# Editing a minibinder against a bacterial phosphoribosylglycinamide formyltransferase

The target was a bacterial protein annotated as phosphoribosylglycinamide formyltransferase, and the sequence used may represent a single domain of it.

Target sequence: MSHPIMFTDDDLGLGELRELVAALPGTSEVVAWGRPTFRVGLATKKIFALYGGGAKGEGAGPKHRAYPHSLLVKPDEIERRALLADKRFYLPAYYGPSGWVGLDLTAAPVDWTEVAELLEDSYRLIAPKTLIAELDKRKG

The binding site combined three kinds of surface. One target helix and the loop after it offered the nonpolar side chains of Ile78, Ala82, Leu83 and Ala85. Beside them lay an acidic patch that included Glu79, Glu117 and Asp121. Farther along came the target's C-terminal tail, from Asp136 to Gly140.

Starting binder: LSEHTLFILSIMTDEERRILLELLRAARAEYEILAEQLATGSASEAENYARYLRYRQLKREAKELAAMVNQRWKRENQ

This is the structural model for those sequences.
Amino acid sequence: MSHPIMFTDDDLGLGELRELVAALPGTSEVVAWGRPTFRVGLATKKIFALYGGGAKGEGAGPKHRAYPHSLLVKPDEIERRALLADKRFYLPAYYGPSGWVGLDLTAAPVDWTEVAELLEDSYRLIAPKTLIAELDKRKG
Amino acid sequence: LSEHTLFILSIMTDEERRILLELLRAARAEYEILAEQLATGSASEAENYARYLRYRQLKREAKELAAMVNQRWKRENQ
């Protein structure tokens, strides 16, 4: 069954995120589960970032909390645990057990240097070596 | 080490290379202390996050030095 679209092109931070992703070699955007997914590799199209997510609720509140204006990325495990100490970050449903974190873009003014670093780190963990080498040539 | 990293090291001055290696060693030390503190629960969440930020800053400085060296080489070899 189809998923309803859960974003608009003018959502908070989406335009800036698309610009940052476009600067990384071999990337594409594919809507999946109603959300933008950012992918790397022409053949494999592996997801390295998503816009929008949710978390499982705890305690007496709703079973799921929506984070429609958030960025999901995959950092290394040590960095993931440190990041989750900061209230802007959350453990996403479905992606959390695989080592991903969500950054709530509404929780504070967005630090776009931090976002660019998070995107690149996730990209480097997931992208094929040829695209990582291309990225290195561009950034020097 | 990647081929790009080896190239950058080869075009650095001795002083630049020393600084880069010091930054990388310092970043690795912060990361290893953070990993131990997380595994043992010996530090507060605030202390862990502060150490993560120091680690990120050291990595950023290393990347900036490498980028500056690469850009200098490109200007001199255009």

This 78-residue minibinder had three helices and met the target mainly through the second and third. Every structure and every change in binding described here was computed, and none was measured. A script chose the edits, and each candidate was built from and compared with the parent sequence, meaning the best design up to that point.

## N48I

The first candidate replaced Asn48, on the binder's third helix, with isoleucine. The asparagine had only grazed the target's Ala82.

Predicted affinity was higher, and N48I became part of the parent sequence. Ile48 rested against the target's Ala82 and Ala85, although the binder's Tyr49 lost a hydrogen bond to target Asp86. Alanine side chains offer only a methyl group, so a nonpolar branched residue probably suited this surface better than a polar amide.

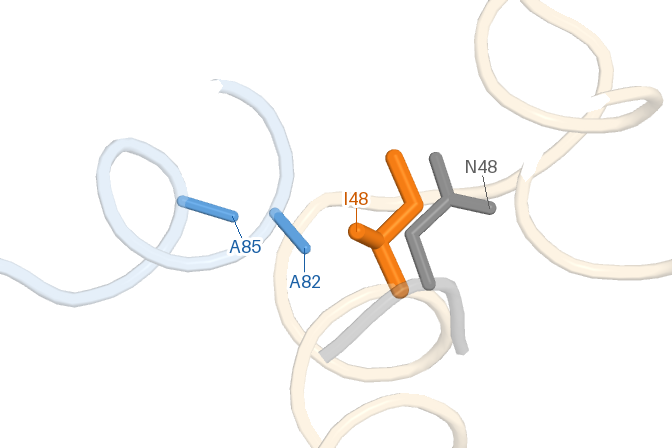
N48I beside the target's Ala82 and Ala85, with the old side chain in gray, the new one in orange and target residues in blue. Only one of the repeated predictions is pictured each time, with dashes for its possible hydrogen bonds; the text counts only contacts that most of the models share.

## Y52R

The binder's Tyr52, one helical turn along, lay against the target's Glu79, Ala82 and Leu83. This candidate changed it to arginine.

It was predicted to bind much more weakly, and the edit was dropped. Arg52 formed a salt bridge with Glu79 and still touched Ala82 and Leu83. Around it, however, binder Ile48 lost contact with target Ala85, and binder Tyr49 and Tyr55 lost their hydrogen bonds to the target. The broad aromatic ring may have supported the local packing in a way that a flexible, charged chain could not.

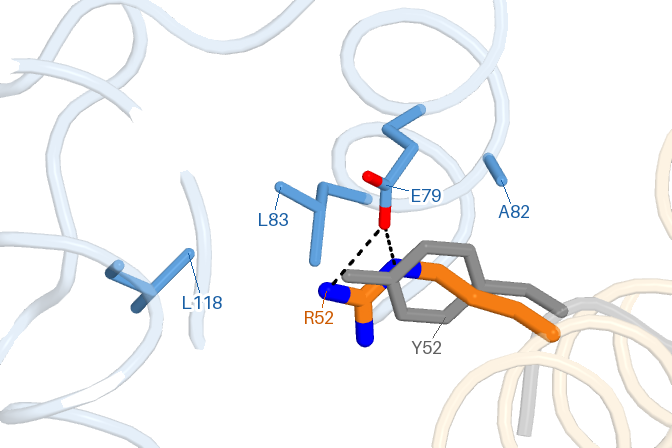
Y52R with the target's Glu79, Ala82, Leu83 and Leu118.

## E45D/N70Q/Q71R

Three edits came together on the binder's third helix. Glu45 had touched the target's Ala85, while at the other end Asn70 sat against target Gly140 and Gln71 brushed target Lys139.

This candidate was predicted to bind more tightly, so all three edits joined N48I in the parent sequence. Asp45 kept the Ala85 contact, and Arg71 settled against Gly140. Gln70 lay along Lys139 and hydrogen-bonded to the target backbone at Asp136 and Lys139, and the binder's Lys74 also gained a bond to the Lys139 backbone. Binder His4 lost contact with Gly140, and binder Lys63 lost its salt bridge to target Glu120.

Glutamine's extra methylene plausibly brought its amide within reach of the tail's backbone, but no single edit could be given the credit.

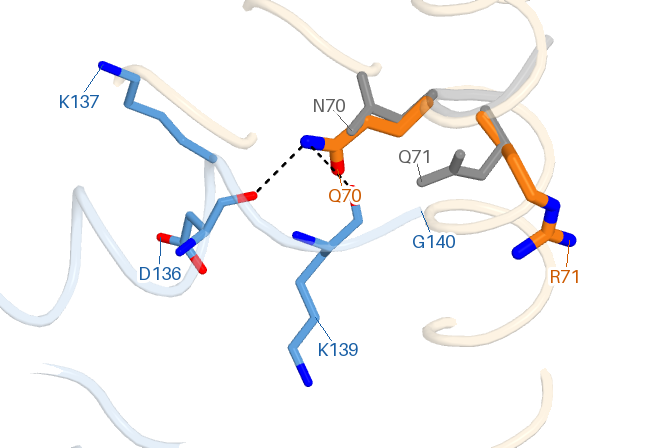
N70Q and Q71R beside the target's Asp136, Lys137, Lys139 and Gly140.

## Y31W/R56K/K59R

Tyr31, on the binder's second helix, touched the target's Asp76 and Ile78 and hydrogen-bonded to Asp76. On the third helix, Arg56 formed salt bridges with target Glu79, Glu117 and Asp121, and Lys59 paired with Glu79. Each was exchanged for a chemical relative.

Predicted affinity fell, and the parent sequence stayed. Trp31 reached Glu79 but made no hydrogen bond to Asp76, Lys56 no longer paired with Glu117, and Arg59 found no lasting partner. Preserving aromaticity and charge was apparently not enough, perhaps because polar contacts also depend on side-chain geometry. The edits' separate costs remained unknown.

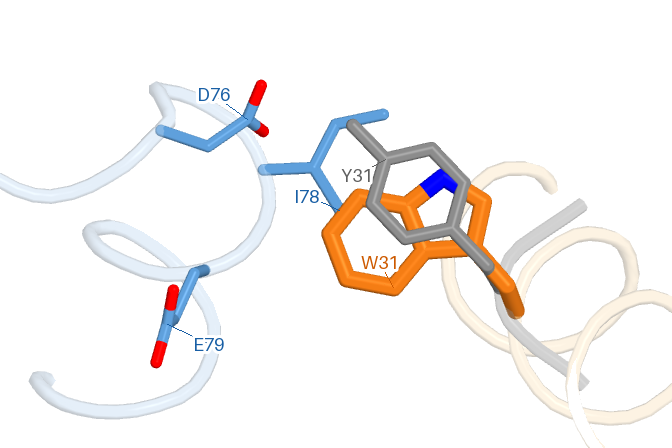
Y31W with the target's Asp76, Ile78 and Glu79.

## A35L

Ala35, on the binder's second helix, sat against the target's Ile78. Here it was enlarged to leucine.

The candidate was predicted to bind more weakly and was set aside. Leu35 still touched Ile78, but binder Leu38 no longer did, and binder Tyr31 came away from target Asp76, losing its hydrogen bond. The larger side chain probably crowded a spot that alanine already filled.

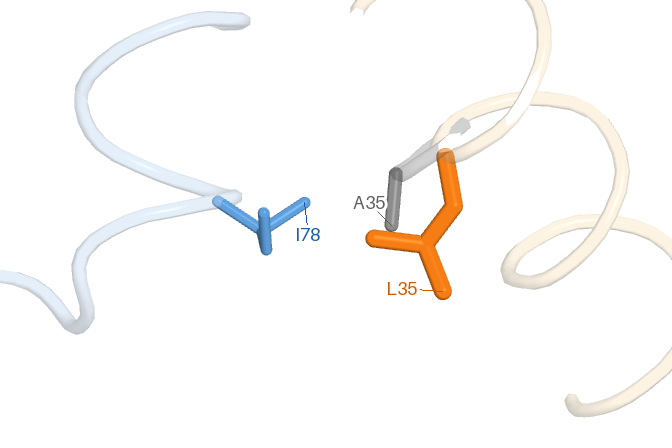
A35L next to the target's Ile78.

## R71F

Near the binder's C-terminus, Arg71 leaned on the target's Gly140. This candidate put phenylalanine there.

Predicted affinity was about the same, and the parent sequence kept arginine. Phe71 made the same contact with Gly140, which suggested that a positive charge was not essential at this position.

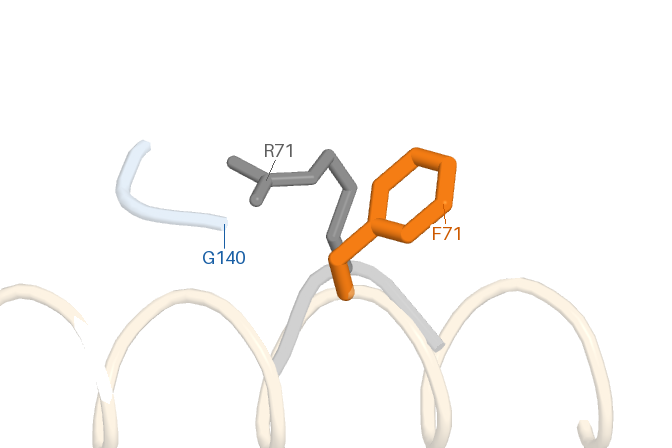
R71F next to the target's Gly140.

## Y55F

Tyr55, on the binder's third helix, lay against the target's Glu79 and hydrogen-bonded to it. Changing it to phenylalanine removed only the hydroxyl.

The edit made little difference to predicted binding and was not adopted. The hydrogen bond disappeared while the ring stayed against Glu79. That bond seems to have contributed little, as can happen when water competes for the same polar groups.

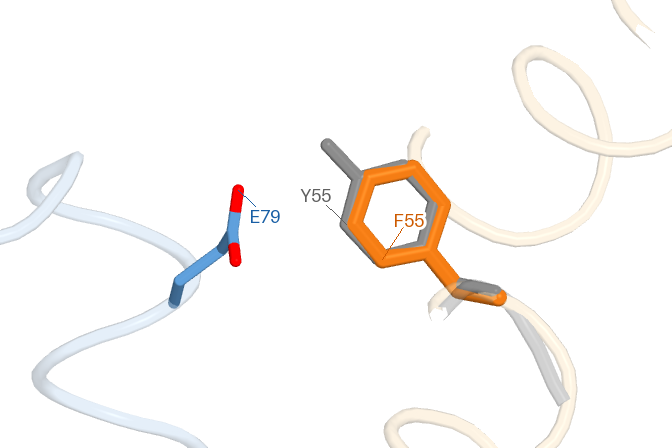
Y55F beside the target's Glu79.

## Y49H/R71Y/K74L

All three edits fell on the binder's third helix. Tyr49 had touched target Asp86 and hydrogen-bonded to target Arg88. At the target's tail, binder Arg71 met Gly140, and binder Lys74 bonded to the backbone of Lys137 and Lys139.

The combination had lower predicted affinity and was discarded. His49 hydrogen-bonded to Asp86, but Tyr71 had no consistent contact and Leu74 only skimmed Lys137. The binder's Gln70 also let go of Lys139. A leucine side chain cannot donate hydrogen bonds, so a looser hold on the tail was a plausible cause, though the edits were not tested separately.

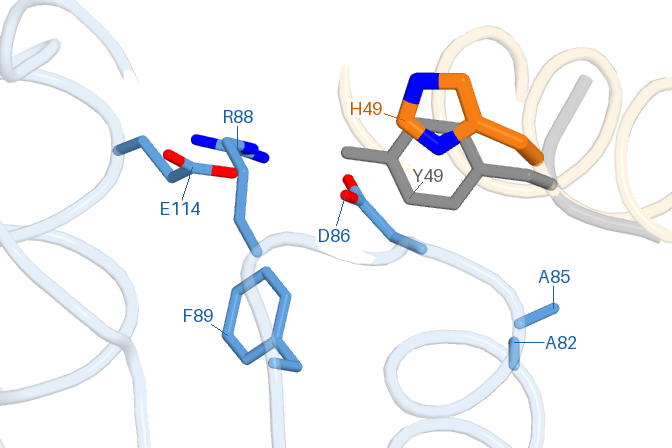
Y49H among target residues including Ala85, Asp86, Arg88 and Phe89.

## A39L/Q70A/R71Y

Ala39, on the binder's second helix, made only glancing contact with the target's Arg81. It was edited together with binder Gln70, which bonded to the target backbone at Asp136 and Lys139, and binder Arg71, which touched target Gly140.

Weaker binding was predicted, so none of these edits was kept. Leu39 still hardly reached Arg81. Ala70 touched Gly140 without making glutamine's hydrogen bonds, Tyr71 had no stable partner, and binder Lys74 lost its bond to Lys139. The pattern again pointed toward the tail's hydrogen bonds, without isolating one edit.

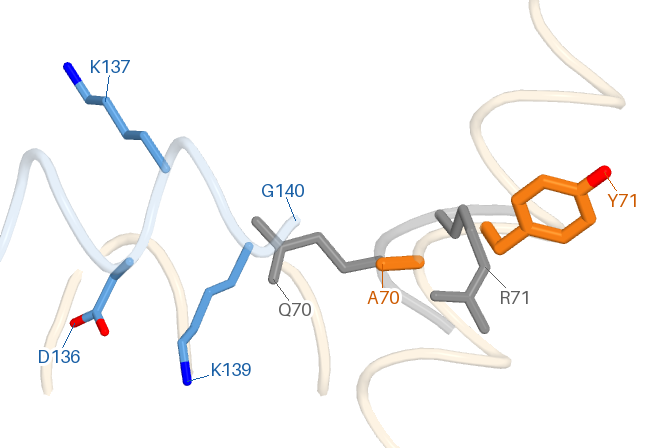
Q70A and R71Y with the target's Asp136, Lys137, Lys139 and Gly140.

## L34I

Leu34, on the binder's second helix, touched the target's Ile78 and Ala82. Isoleucine has the same size but branches closer to the backbone.

Predicted affinity hardly moved, and leucine stayed. Ile34 touched Ile78 but not Ala82, and the binder's Leu38 lost contact with Ile78. This nonpolar patch appeared to tolerate a little repacking.

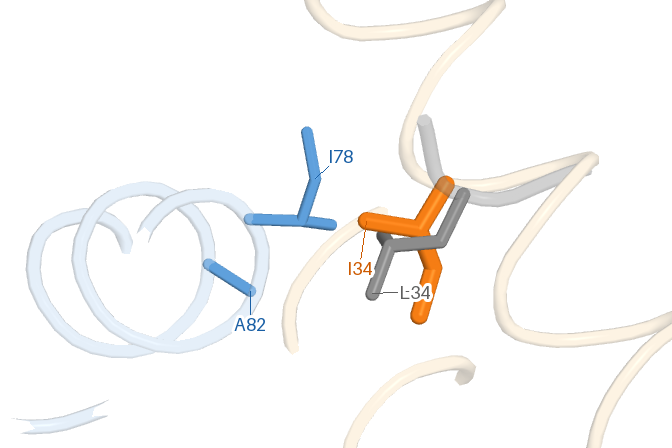
L34I with the target's Ile78 and Ala82.

## D45E/R56F/R71Y

This candidate returned binder Asp45, which touched target Ala85, to glutamate. It also placed aromatic rings at binder Arg56, the partner of target Glu79, Glu117 and Asp121, and at binder Arg71, beside target Gly140.

Predicted affinity was far lower, and the parent sequence was retained. Glu45 and Tyr71 kept their predecessors' contacts, but Phe56 merely rested on Glu117, with the arginine's salt bridges gone. Nearby binder charges rearranged: Arg60 lost Glu117, Lys63 picked it up, and Lys59 paired with Asp121. Putting an uncharged ring among the target's carboxylates was the likeliest cause, although the other edits may have contributed.

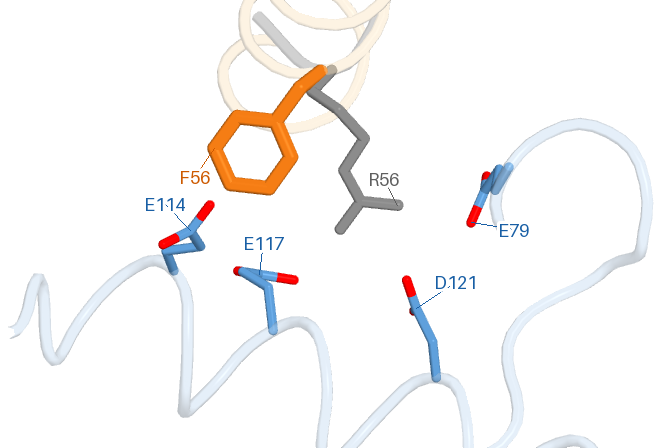
R56F among the target's Glu79, Glu114, Glu117 and Asp121.

## L38D/Y52K/Q70I

Leu38, on the binder's second helix, touched target Ile78 and Arg81 and shared a backbone hydrogen bond with Arg81. Binder Tyr52 covered target Glu79, Ala82 and Leu83, and binder Gln70 held the target's tail. The first two became charged and the third nonpolar.

The candidate was predicted to bind far more weakly and was not carried forward. It could not be placed reliably on the target, so there were no contacts to explain the result. On chemical grounds, burying charges against nonpolar surface and removing a hydrogen-bonding amide could both have been costly.

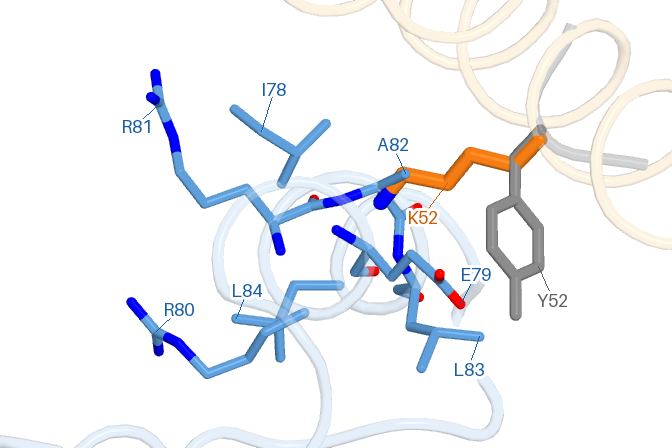
Y52K, laid onto the parent sequence's pose, beside the target's Ile78 through Leu84.

## Y49M

The binder's Tyr49, which touched target Asp86 and hydrogen-bonded to target Arg88, was changed to methionine.

Binding was predicted to be about as tight as before, and tyrosine remained. Met49 lay against target Ala85 and Asp86, with no bond to Arg88. Meanwhile, binder Leu38 reached target Ala82, and binder Tyr52 gained a hydrogen bond to target Glu79. Either the Arg88 bond mattered little or these gains offset its loss.

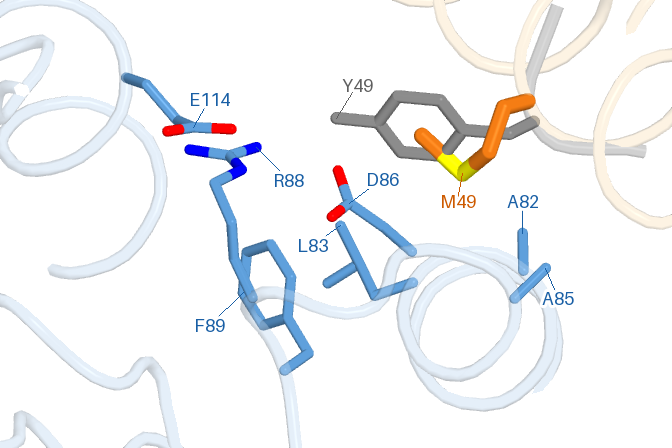
Y49M with target residues including Ala82, Ala85, Asp86 and Arg88.

## L38F

Phenylalanine replaced the binder's Leu38, which sat against the target's Ile78 and Arg81.

Predicted affinity was essentially unchanged, leaving the parent sequence as it was. Phe38 touched both residues as well as target Ala82, but lacked the backbone hydrogen bond to Arg81. The binder's Arg56 traded target Glu79 and Asp121 for Glu114. There seemed to be room for a larger nonpolar group at position 38, with no net benefit.

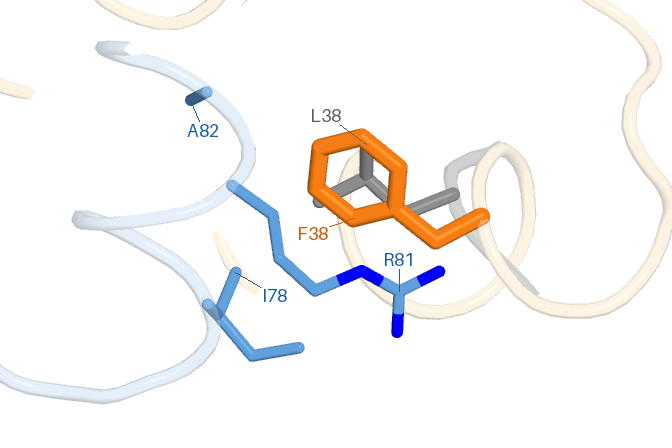
L38F beside the target's Ile78, Arg81 and Ala82.

## Y49I

This candidate put isoleucine in place of binder Tyr49, the neighbor of target Asp86 and hydrogen-bond partner of target Arg88.

It roughly matched the parent sequence in predicted affinity and did not replace it. Ile49 touched target Ala85 and Asp86, and binder Leu38 and Tyr52 gained the same contacts as they had with methionine. The position apparently did not require an aromatic ring.

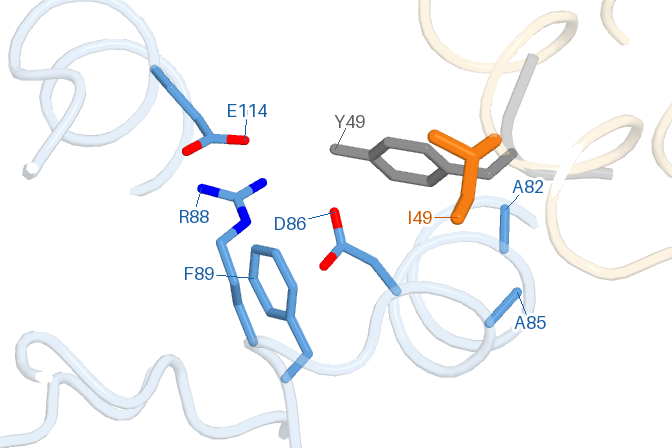
Y49I near target residues including Ala85, Asp86 and Arg88.

## Y49P

Binder Tyr49, with its contacts to the target's Asp86 and Arg88, was next changed to proline.

This time predicted affinity was lower, and the edit was rejected. Pro49 touched only target Ala85. Binder Leu38 and Tyr52 made the gains seen with methionine and isoleucine, but Leu38 lost target Ile78 and binder Asp45 lost Ala85. Since those other substitutions had also given up the Arg88 bond, proline itself was the likelier problem: it lacks a backbone amide hydrogen and may have distorted the third helix.

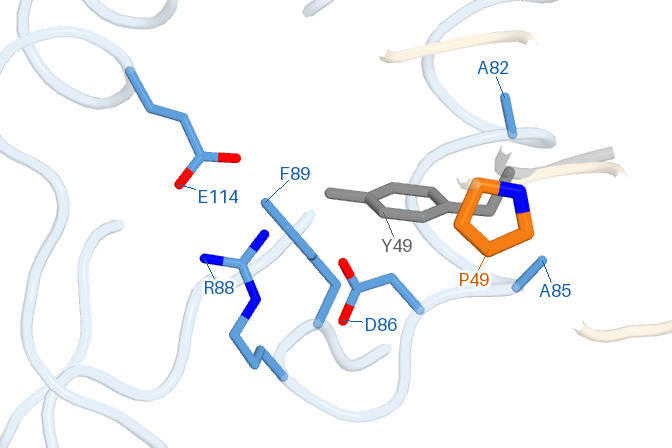
Y49P with target residues including Ala82, Ala85, Asp86 and Arg88.

## Y49L/Y55A/Q70N

Here three binder side chains were made smaller. Tyr49 had contacted target Asp86 and Arg88, Tyr55 had lain against and bonded to target Glu79, and Gln70 had bonded to the backbone of the target's tail.

Much weaker binding was predicted, and the edits were dropped. Leu49 touched target Ala85 and Asp86, Ala55 made no lasting contact, and Asn70 met only target Gly140. The binder's Tyr31 also shifted from target Asp76 and Ile78 to Glu79. Because Leu49 resembled the tolerated methionine and isoleucine, the missing ring at 55 and the shorter amide at 70 were the stronger suspects, though neither was tested alone.

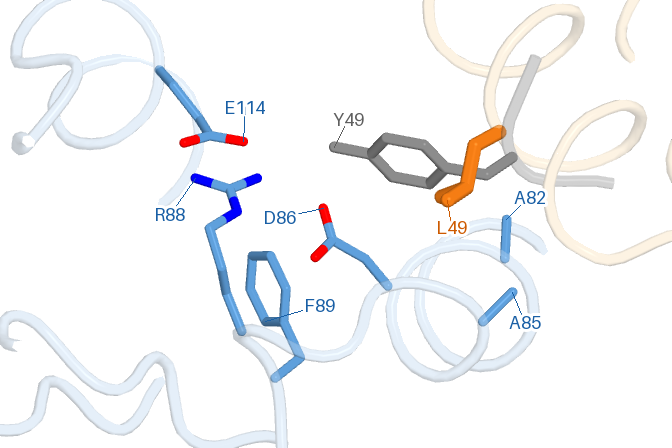
Y49L among target residues including Ala85, Asp86, Arg88 and Phe89.

## The final design: E45D/N48I/N70Q/Q71R

The best design overall was the third candidate, which combined N48I with E45D/N70Q/Q71R. It was predicted to bind far more tightly than the starting binder, and its interface was modelled with confidence.

Final sequence: LSEHTLFILSIMTDEERRILLELLRAARAEYEILAEQLATGSASDAEIYARYLRYRQLKREAKELAAMVQRRWKRENQ

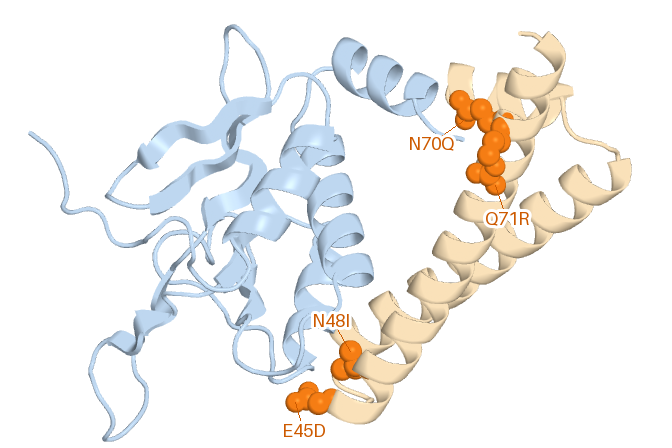
The whole final complex, with the target in pale blue, the binder in pale orange and the side chains changed by E45D/N48I/N70Q/Q71R as orange spheres.

## What this target wants from a binder

The predictions favored nonpolar cover for the target's Ile78, Ala82, Leu83 and Ala85. On the binder, that meant isoleucine at 48, tyrosine at 52, hydrophobic residues at 34 and 38, and a small residue at 35, next to Tyr31 and its hydrogen bond to target Asp76.

Opposite the acidic patch, they favored positive charge, with binder Arg56 accompanied by Lys59, Arg60 and Lys63. At the target's tail, they favored long hydrogen-bond donors such as binder Gln70 and Lys74. Both preferences rested on combined edits, so the role of each residue was less certain.

Other binder positions were more forgiving: 49 accepted methionine or isoleucine, and 55 and 71 each accepted phenylalanine. The predictions argued against arginine at 52, extra bulk at 35 and proline at 49. More tentatively, they also disfavored a charge at 38, losing the ring at 55 or the charge at 56, and shortening or removing the donors at 70 and 74.